# Fitting an antibody to an aspartate-rich dehydratase surface

How can a binder hold a surface crowded with carboxylates, which water already solvates well? This site on a 3-hydroxyacyl-ACP dehydratase from Desulfuromonadales sets acidic loops beside arginines, so a partner must repay the cost of displacing water while accommodating both charges. All structures and binding changes here come from computation, not experiment.

Target: MRDFDLPQPAVNFLPHRPPLCLLDELLVCDDSGSRSATQVTATGIMVDAAGALEPVALVEMIAQSFAAMRGYDDQRGGRPVREGFLVGIRHMELHATVSVGDRLEIAVQTSALIGAFAVAEGEVRRGAEVVARGSLKLWIPDPA

Starting antibody Fv: VH: EVQLVESGGGLVQPGGSLRLSCAASGFDIGGRTIHWVRQAPGKGLEWVASILQETGSISYADSVKGRFTISADTSKNTAYLQMNSLRAEDTAVYYCARKERSYLPYWGQGTLVTVSS VL: DIQMTQSPSSLSASVGDRVTITCRASQSVGNSVAWYQQKPGKAPKLLIYSASKLQSGVPSRFSGSRSGTDFTLTISSLQPEDFATYYCQQSWYGAWTFGQGTKVEIK

The predicted pose of the binder on its target:
């Protein structure tokens, strides 16, 4: 078992590579949840010419924050990082637009874990302002 | 065996400076987060600062920002708390502690800092 | 910053009593709560981590639980050595915060 301290670059815990990794850092994990952070940059793949972040990127940020939490746990347990798949959006609320220069924090809590399926509850904030909330269904198959 | 030993406490006048040391043994501090937690006489615990040298991650409590600086010297396996512009309310026992995950199972015995005219 | 409001501030109990100490977080902190025991002149000792998990070497009479933002430390059968002050602490947000403490006195 390898025990290493957060915060760390989120890419260390995800199969995603730039530019597909939307998270900069994994800040904290407990046994059911995580917080992550990212700075929205003009070079991001989901940023339009006007500097606005595509709302679907917020869904992906929640999914990646959950995946990073799982990857952190796997690496501490000496296991390879598992792939996970977003298989459904149960609910998603979009409360504000997000632009280049915004710093976002993504909080995720696991609300259900049944077999290889998980339900993750996510919240994206810009400072004190909630910009999105979501409930996602994920499939995390056992490693091949 | 993990051990942490604080030193450098003492009596200092308001506005003065003091540097605390946290000597670690049984582990390398570069890859571990070291915290400073203080306790004023007869009062509760107050988190002060943390450092993870490996990544350069440093955090401070609002009450000490701009006055205190946390650092680490991995060649000496020692963390430091430089305390400047000291005030009477900084009077406390200062503990260093090592994080495990997000909790503090390892503490030193503490060093007393008294800020008084 | 997240406030951790701890109650009661003190209590007296007899050996063998069940003792409950509560801590309320001012907003959600998930399971990122720890409980510490501190005896006079000594450093704090970790008892419970992740809200409910018992630290190695801690007697099983100590337990922790969570309901939303409310956290509870329970001592199922108080022993003479449990005379101490107890603190909760959140680590979900970067400015870690402790509760004000609960002093437990043995009658």
């Amino acid at each position: 078992m390898r025990d290493f301290d957060l915060p760390q670059p989120a890419v260390n815990f995800l199969p995603h590579r730039p530019p597909l990794c939307l998270l900069d850092e994994l800040l904290v994990c407990d046994d059911s949840g995580s917080r992550s952070a990212t700075q929205v940059t003009a070079t991001g793949i989901m940023v339009d010419a006007a500097g606005a972040l595509e709302p679907v990127a917020l869904v992906e940020m929640i999914a990646q924050s959950f995946a990073a939490m799982r990857g952190y746990d796997d690496q501490r347990g000496g296991r390879p990082v598992r792939e996970g798949f977003l298989v459904g959006i149960r609910h998603m609320e979009l409360h504000a637009t997000v632009s280049v220069g915004d710093r976002l924090e993504i909080a995720v809590q696991t609300s259900a874990l049944i077999g290889a399926f998980a339900v993750a509850e996510g919240e994206v904030r810009r400072g004190a302002e909630v910009v999105a909330r979501g409930s996602l269904k994920l499939w995390i198959p056992d490693p091949a | 065996e993990v051990q942490l030993v604080e030193s450098g406490g003492g009596l200092v006048q308001p506005g003065g400076s003091l540097r605390l040391s946290c000597a670690a043994s049984g582990f390398d501090i570069g890859g571990r987060t070291i915290h400073w937690v203080r306790q004023a006489p007869g009062k509760g615990l107050e988190w002060v600062a943390s450092i993870l040298q490996e990544t350069g991650s440093i955090s401070y409590a609002d009450s000490v920002k701009g006055r205190f600086t946390i650092s680490a010297d991995t060649s000496k396996n020692t963390a430091y708390l430089q305390m400047n512009s000291l005030r009477a309310e900084d009077t406390a026992v200062y503990y260093c502690a090592r994080k495990e995950r997000s909790y503090l199972p390892y503490w030193g015995q503490g060093t007393l800092v008294t800020v008084s005219s | 910053d997240i406030q951790m409001t701890q109650s009661p501030s003190s209590l007296s109990a007899s050996v063998g009593d069940r003792v409950t100490i509560t801590c309320r977080a001012s907003q959600s902190v998930g399971n990122s709560v720890a409980w510490y025991q501190q005896k006079p002149g000594k450093a704090p000792k970790l008892l419970i981590y992740s809200a409910s998990k018992l630290q190695s070497g801690v007697p099983s009479r100590f337990s922790g639980s969570r309901s939303g933002t409310d956290f509870t430390l329970t001592i199922s059968s108080l022993q003479p050595e449990d005379f101490a002050t107890y603190y909760c602490q959140q680590s979900w947000y970067g400015a870690w915060t402790f509760g004000q403490g609960t002093k437990v006195e043995i009658k």

Numbering runs sequentially along each chain. Antibody residues are marked heavy or light; unmarked residues are the target's. Each round modifies the parent, the best design so far.

## Heavy R101H and light W92M

True or false: this variant binds less tightly than the parent. True, it is predicted to bind far less tightly.

In the parent, light W92 lies across V28, D30 and G33 through R35, while heavy R101 rests against R76 despite their like charges. The variant has no reliable pose. Losing the broad indole is a plausible cause, though unproven.

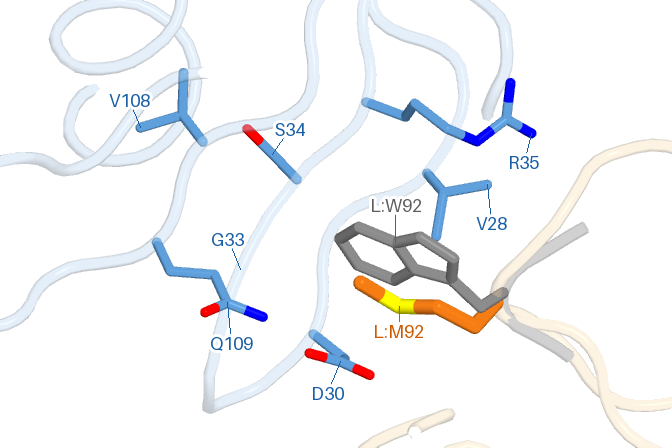
Light W92M near V28, D30 and R35, with the old side chain gray, the new orange and target residues blue. Dashes in these pictures mark polar contacts in a single prediction; the text follows the consensus of the predictions, so the two can differ.

## Heavy R32K, E54Q and E100K

Would this variant lose its grip? No, its predicted grip tightens, and it becomes the parent.

Heavy K32 keeps the salt bridge to D3 and adds a hydrogen bond to its backbone. Heavy Q54 hydrogen-bonds to Q8, which glutamate only grazed. Heavy K100 makes no lasting contact but removes a negative charge near D3, which may ease repulsion. The credit cannot be divided.

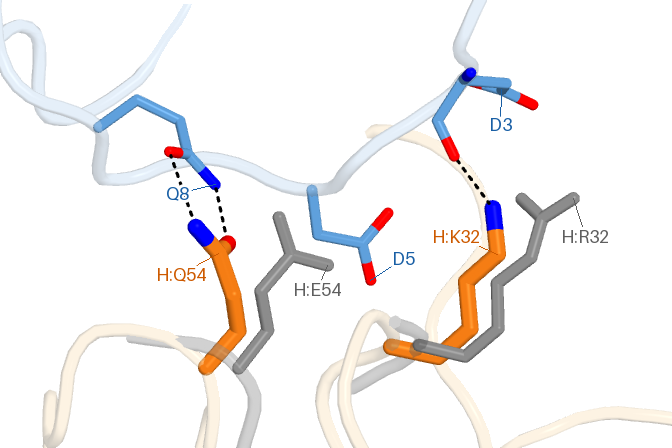
Heavy R32K and E54Q with D3, D5 and Q8.

## Heavy G31F and light N31S

What happens to binding with these substitutions? Predicted binding barely moves, so the parent stays.

Heavy F31 packs against F4 but gives up glycine's backbone hydrogen bond to D5, perhaps an even trade. Light S31 preserves the backbone bond to D30.

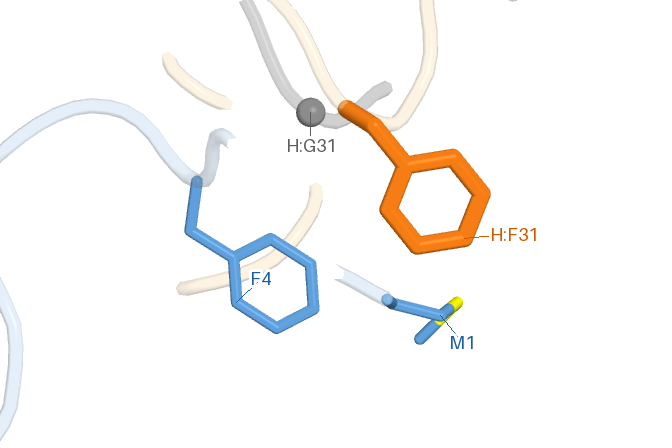
Heavy G31F with M1 and F4.

## Heavy K32R, Q54N and T55S

Does this variant bind more tightly or more loosely? More loosely, in the prediction, and it is dropped.

Heavy R32 still pairs with D3, and heavy S55 remains peripheral. The shorter heavy N54 leans on F4 instead of bonding to Q8. Light N31 and W92 also lose contacts with D30, which may contribute.

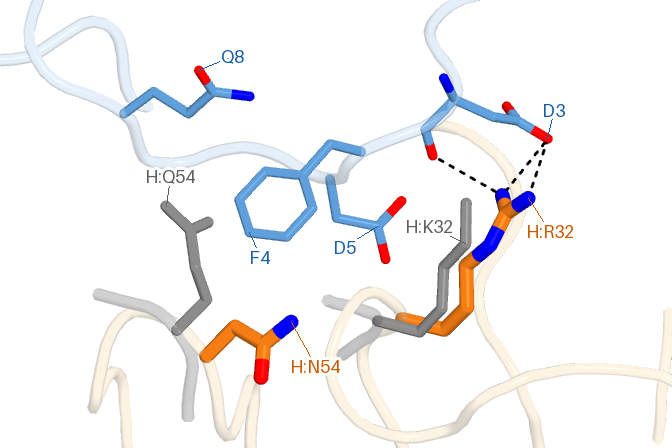
Heavy K32R and Q54N with D3, F4, D5 and Q8.

## Heavy K32R and light Y93F

How would these change the interaction? They are predicted to leave it much the same, and the parent stands.

Heavy R32 shifts the salt bridge from D3 to D5. Light F93 packs against R35 as tyrosine does, suggesting that the hydroxyl is dispensable.

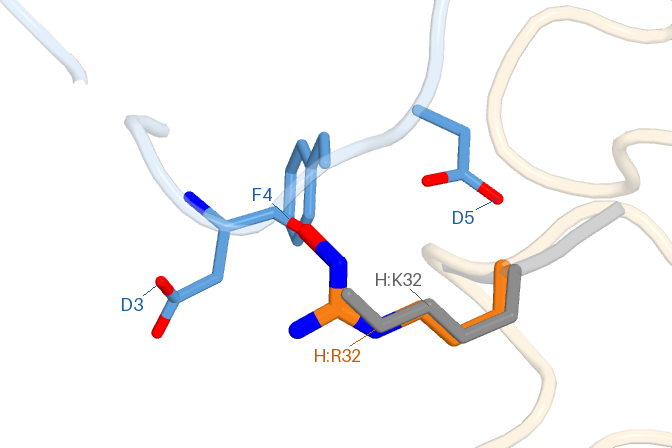
Heavy K32R with D3, F4 and D5.

## Light V29L, G30P and S32K

Do these make the association less stable? Yes, the modelled association is far less stable.

Light V29 and G30 only brush the target, whereas light S32 hydrogen-bonds to D30 through backbone and side chain. No dependable pose emerges. Lysine may be too long here, or proline may distort the loop.

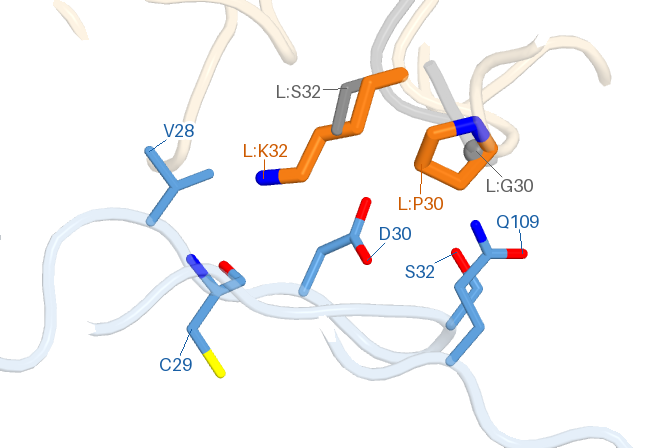
Light S32K and G30P with V28, C29, D30, S32 and Q109.

## Heavy T33S and light S32N

True or false: this pair weakens binding. True, the predicted loss is large.

Heavy S33 keeps threonine's backbone bond to D5 but loses the side-chain bond. Light N32 still bonds to D30, but the backbone bonds from light positions 31 and 32 disappear. These aspartates seem to need precisely placed partners.

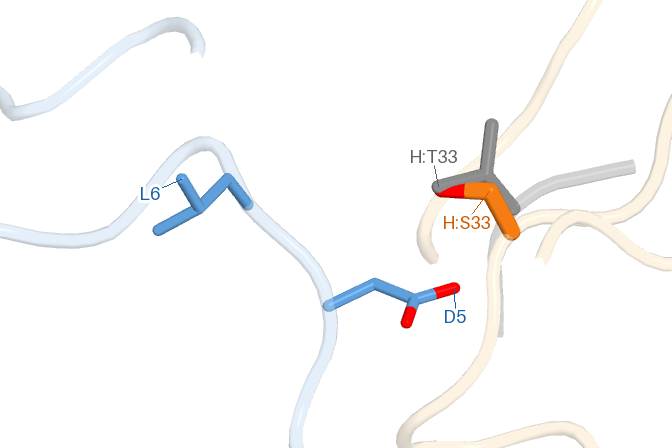
Heavy T33S with D5 and L6.

## Heavy K32R, heavy Q54N and light S91N

Would this variant's grip slip? Yes, it is predicted to loosen greatly.

Heavy R32 bridges D3 and D5, and heavy R101 gains a salt bridge to D31. However, heavy N54 abandons Q8, and light N31 and S32 lose their backbone bonds to D30. Light N91, like serine, only skims V28. Extra salt bridges apparently cannot cover the losses.

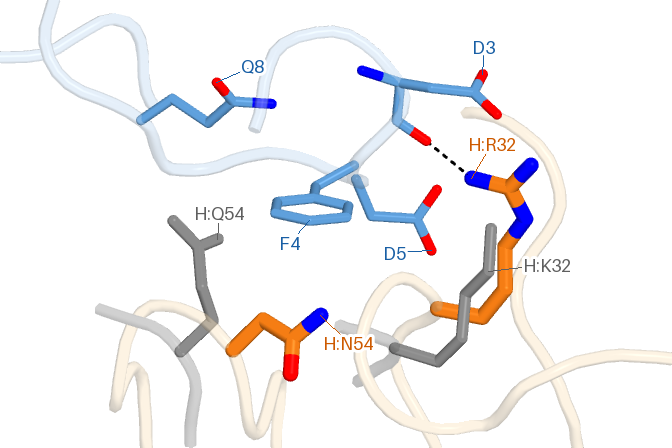
Heavy K32R and Q54N with D3, F4, D5 and Q8.

## Heavy Q54T and light S50K

What becomes of binding here? Computed binding is much weaker.

In the parent, heavy Q54 bonds to Q8 and light S50 just reaches D31. Lysine near an aspartate looks attractive, but the variant yields no trustworthy pose, so contacts cannot explain the loss.

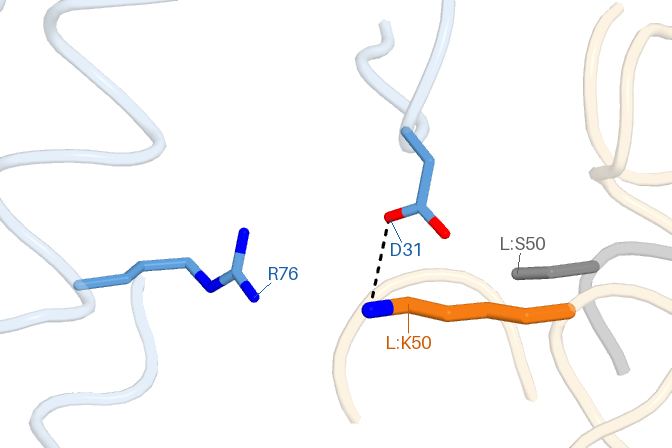
Light S50K with D31 and R76.

## Light G30K, K53R and Y93A

Is binding tighter or looser with these? Far looser, as modelled.

Light R53 keeps the salt bridge to D31, and light K30 remains marginal. Light A93 lacks the ring that rested on R35, and light N31 and S32 lose their backbone bonds to D30. Either loss could matter.

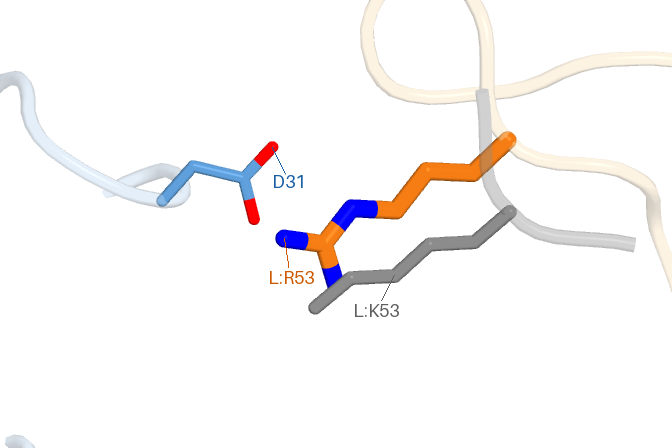
Light K53R with D31.

## Heavy Q54E, light G30L and light N31S

How would this set alter the interaction? Hardly at all, by prediction, so the parent remains.

Heavy E54 keeps the Q8 bond, and light S31 the backbone bond to D30. Light L30 adds packing against D30, G33 and Q109, possibly offset by lost heavy-chain contacts with D5, P7 and C29.

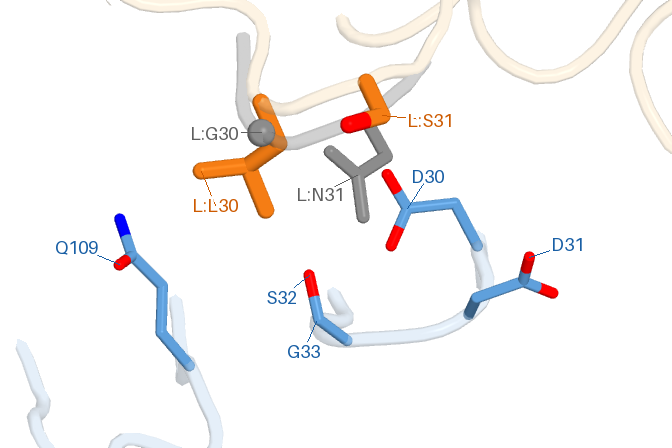
Light G30L and N31S with D30, D31, S32, G33 and Q109.

## Heavy G30N and light G94D

Do these destabilize the complex? No, it is predicted to be more stable, and this variant becomes the parent.

Light D94 forms a salt bridge with R35, which glycine scarcely reaches. Heavy position 30 makes no persistent contact before or after. The new charge pair is the likelier explanation, though it is not tested alone.

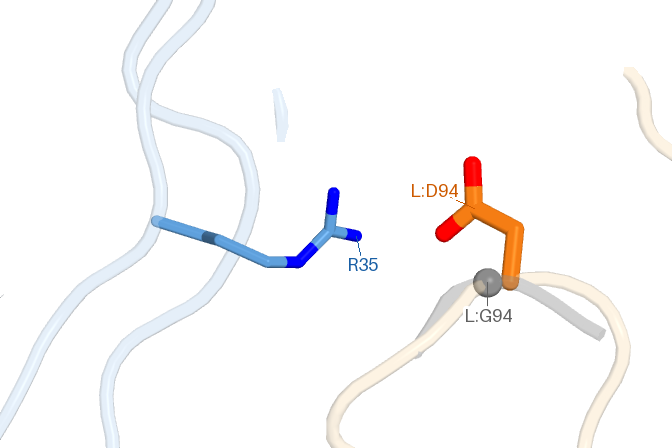
Light G94D with R35.

## Heavy S57M, light Q27E and light W92Y

True or false: this variant holds the target less tightly. True, predicted binding falls sharply.

Heavy M57 packs on P7 as serine does, and light position 27 stays out of contact. Light Y92 holds R35 but loses tryptophan's packing against V28, D30, G33 and S34. As with methionine, a smaller side chain probably covers too little.

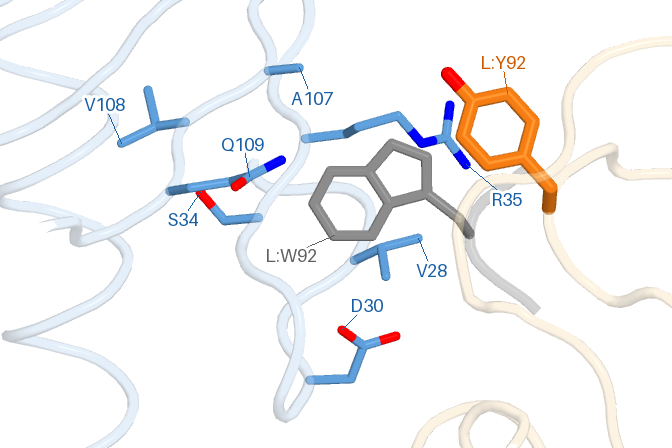
Light W92Y with V28, D30, S34, R35, A107, V108 and Q109.

## Heavy K32R, heavy S102P and light S91A

Would these cost the antibody some grip? Yes, its predicted grip loosens.

Heavy R32 bridges D3 and D5, while light A91 still only grazes V28. Heavy P102 trades serine's hydrogen bond to the C29 backbone for packing on V28 and C29. Light N31 and W92 again lose contacts with D30, a possible cause.

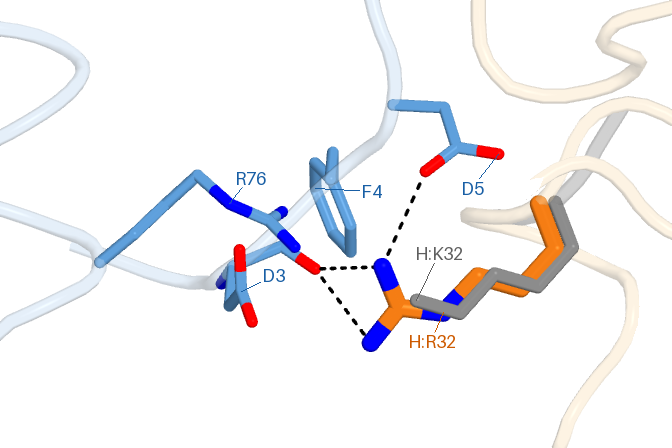
Heavy K32R with D3, F4, D5 and R76.

## What this target wants

The best design carries heavy G30N, R32K, E54Q and E100K with light G94D. It is predicted to bind better than the start, with moderate confidence in the modelled interface.

Its sequence: VH: EVQLVESGGGLVQPGGSLRLSCAASGFDINGKTIHWVRQAPGKGLEWVASILQQTGSISYADSVKGRFTISADTSKNTAYLQMNSLRAEDTAVYYCARKKRSYLPYWGQGTLVTVSS VL: DIQMTQSPSSLSASVGDRVTITCRASQSVGNSVAWYQQKPGKAPKLLIYSASKLQSGVPSRFSGSRSGTDFTLTISSLQPEDFATYYCQQSWYDAWTFGQGTKVEIK

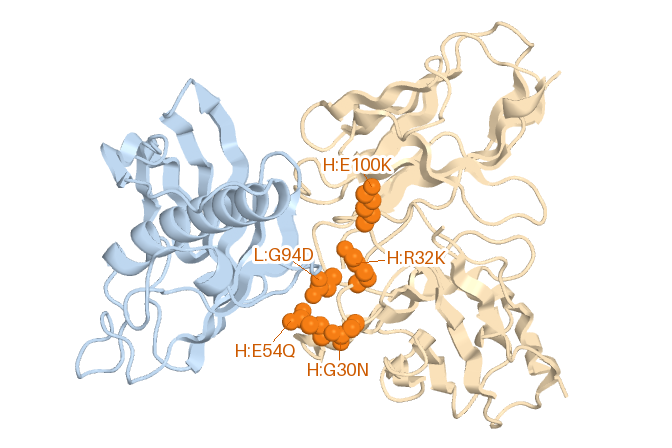
The final complex, target pale blue and antibody pale orange, with side chains that differ from the start as orange spheres.

On the heavy chain, the predictions favor lysine or arginine at 32 beside D3 and D5, threonine at 33 bonding to D5, and a polar side chain at 54 long enough to reach Q8. Heavy K99, never varied, contacts D5 and L6, and an acid near D3 at heavy 100 seems best avoided.

On the light chain, they favor tryptophan at 92, an aromatic ring at 93 and aspartate at 94, all meeting R35. A positive charge at light 53 pairs with D31, while asparagine or serine at light 31 and serine at light 32 hold D30.

Avoid shrinking light W92, enlarging light S32 or adding positive charge merely because aspartates are near. Above all, preserve the light-chain backbone bonds to D30: every variant seen to lose one is predicted to bind more weakly.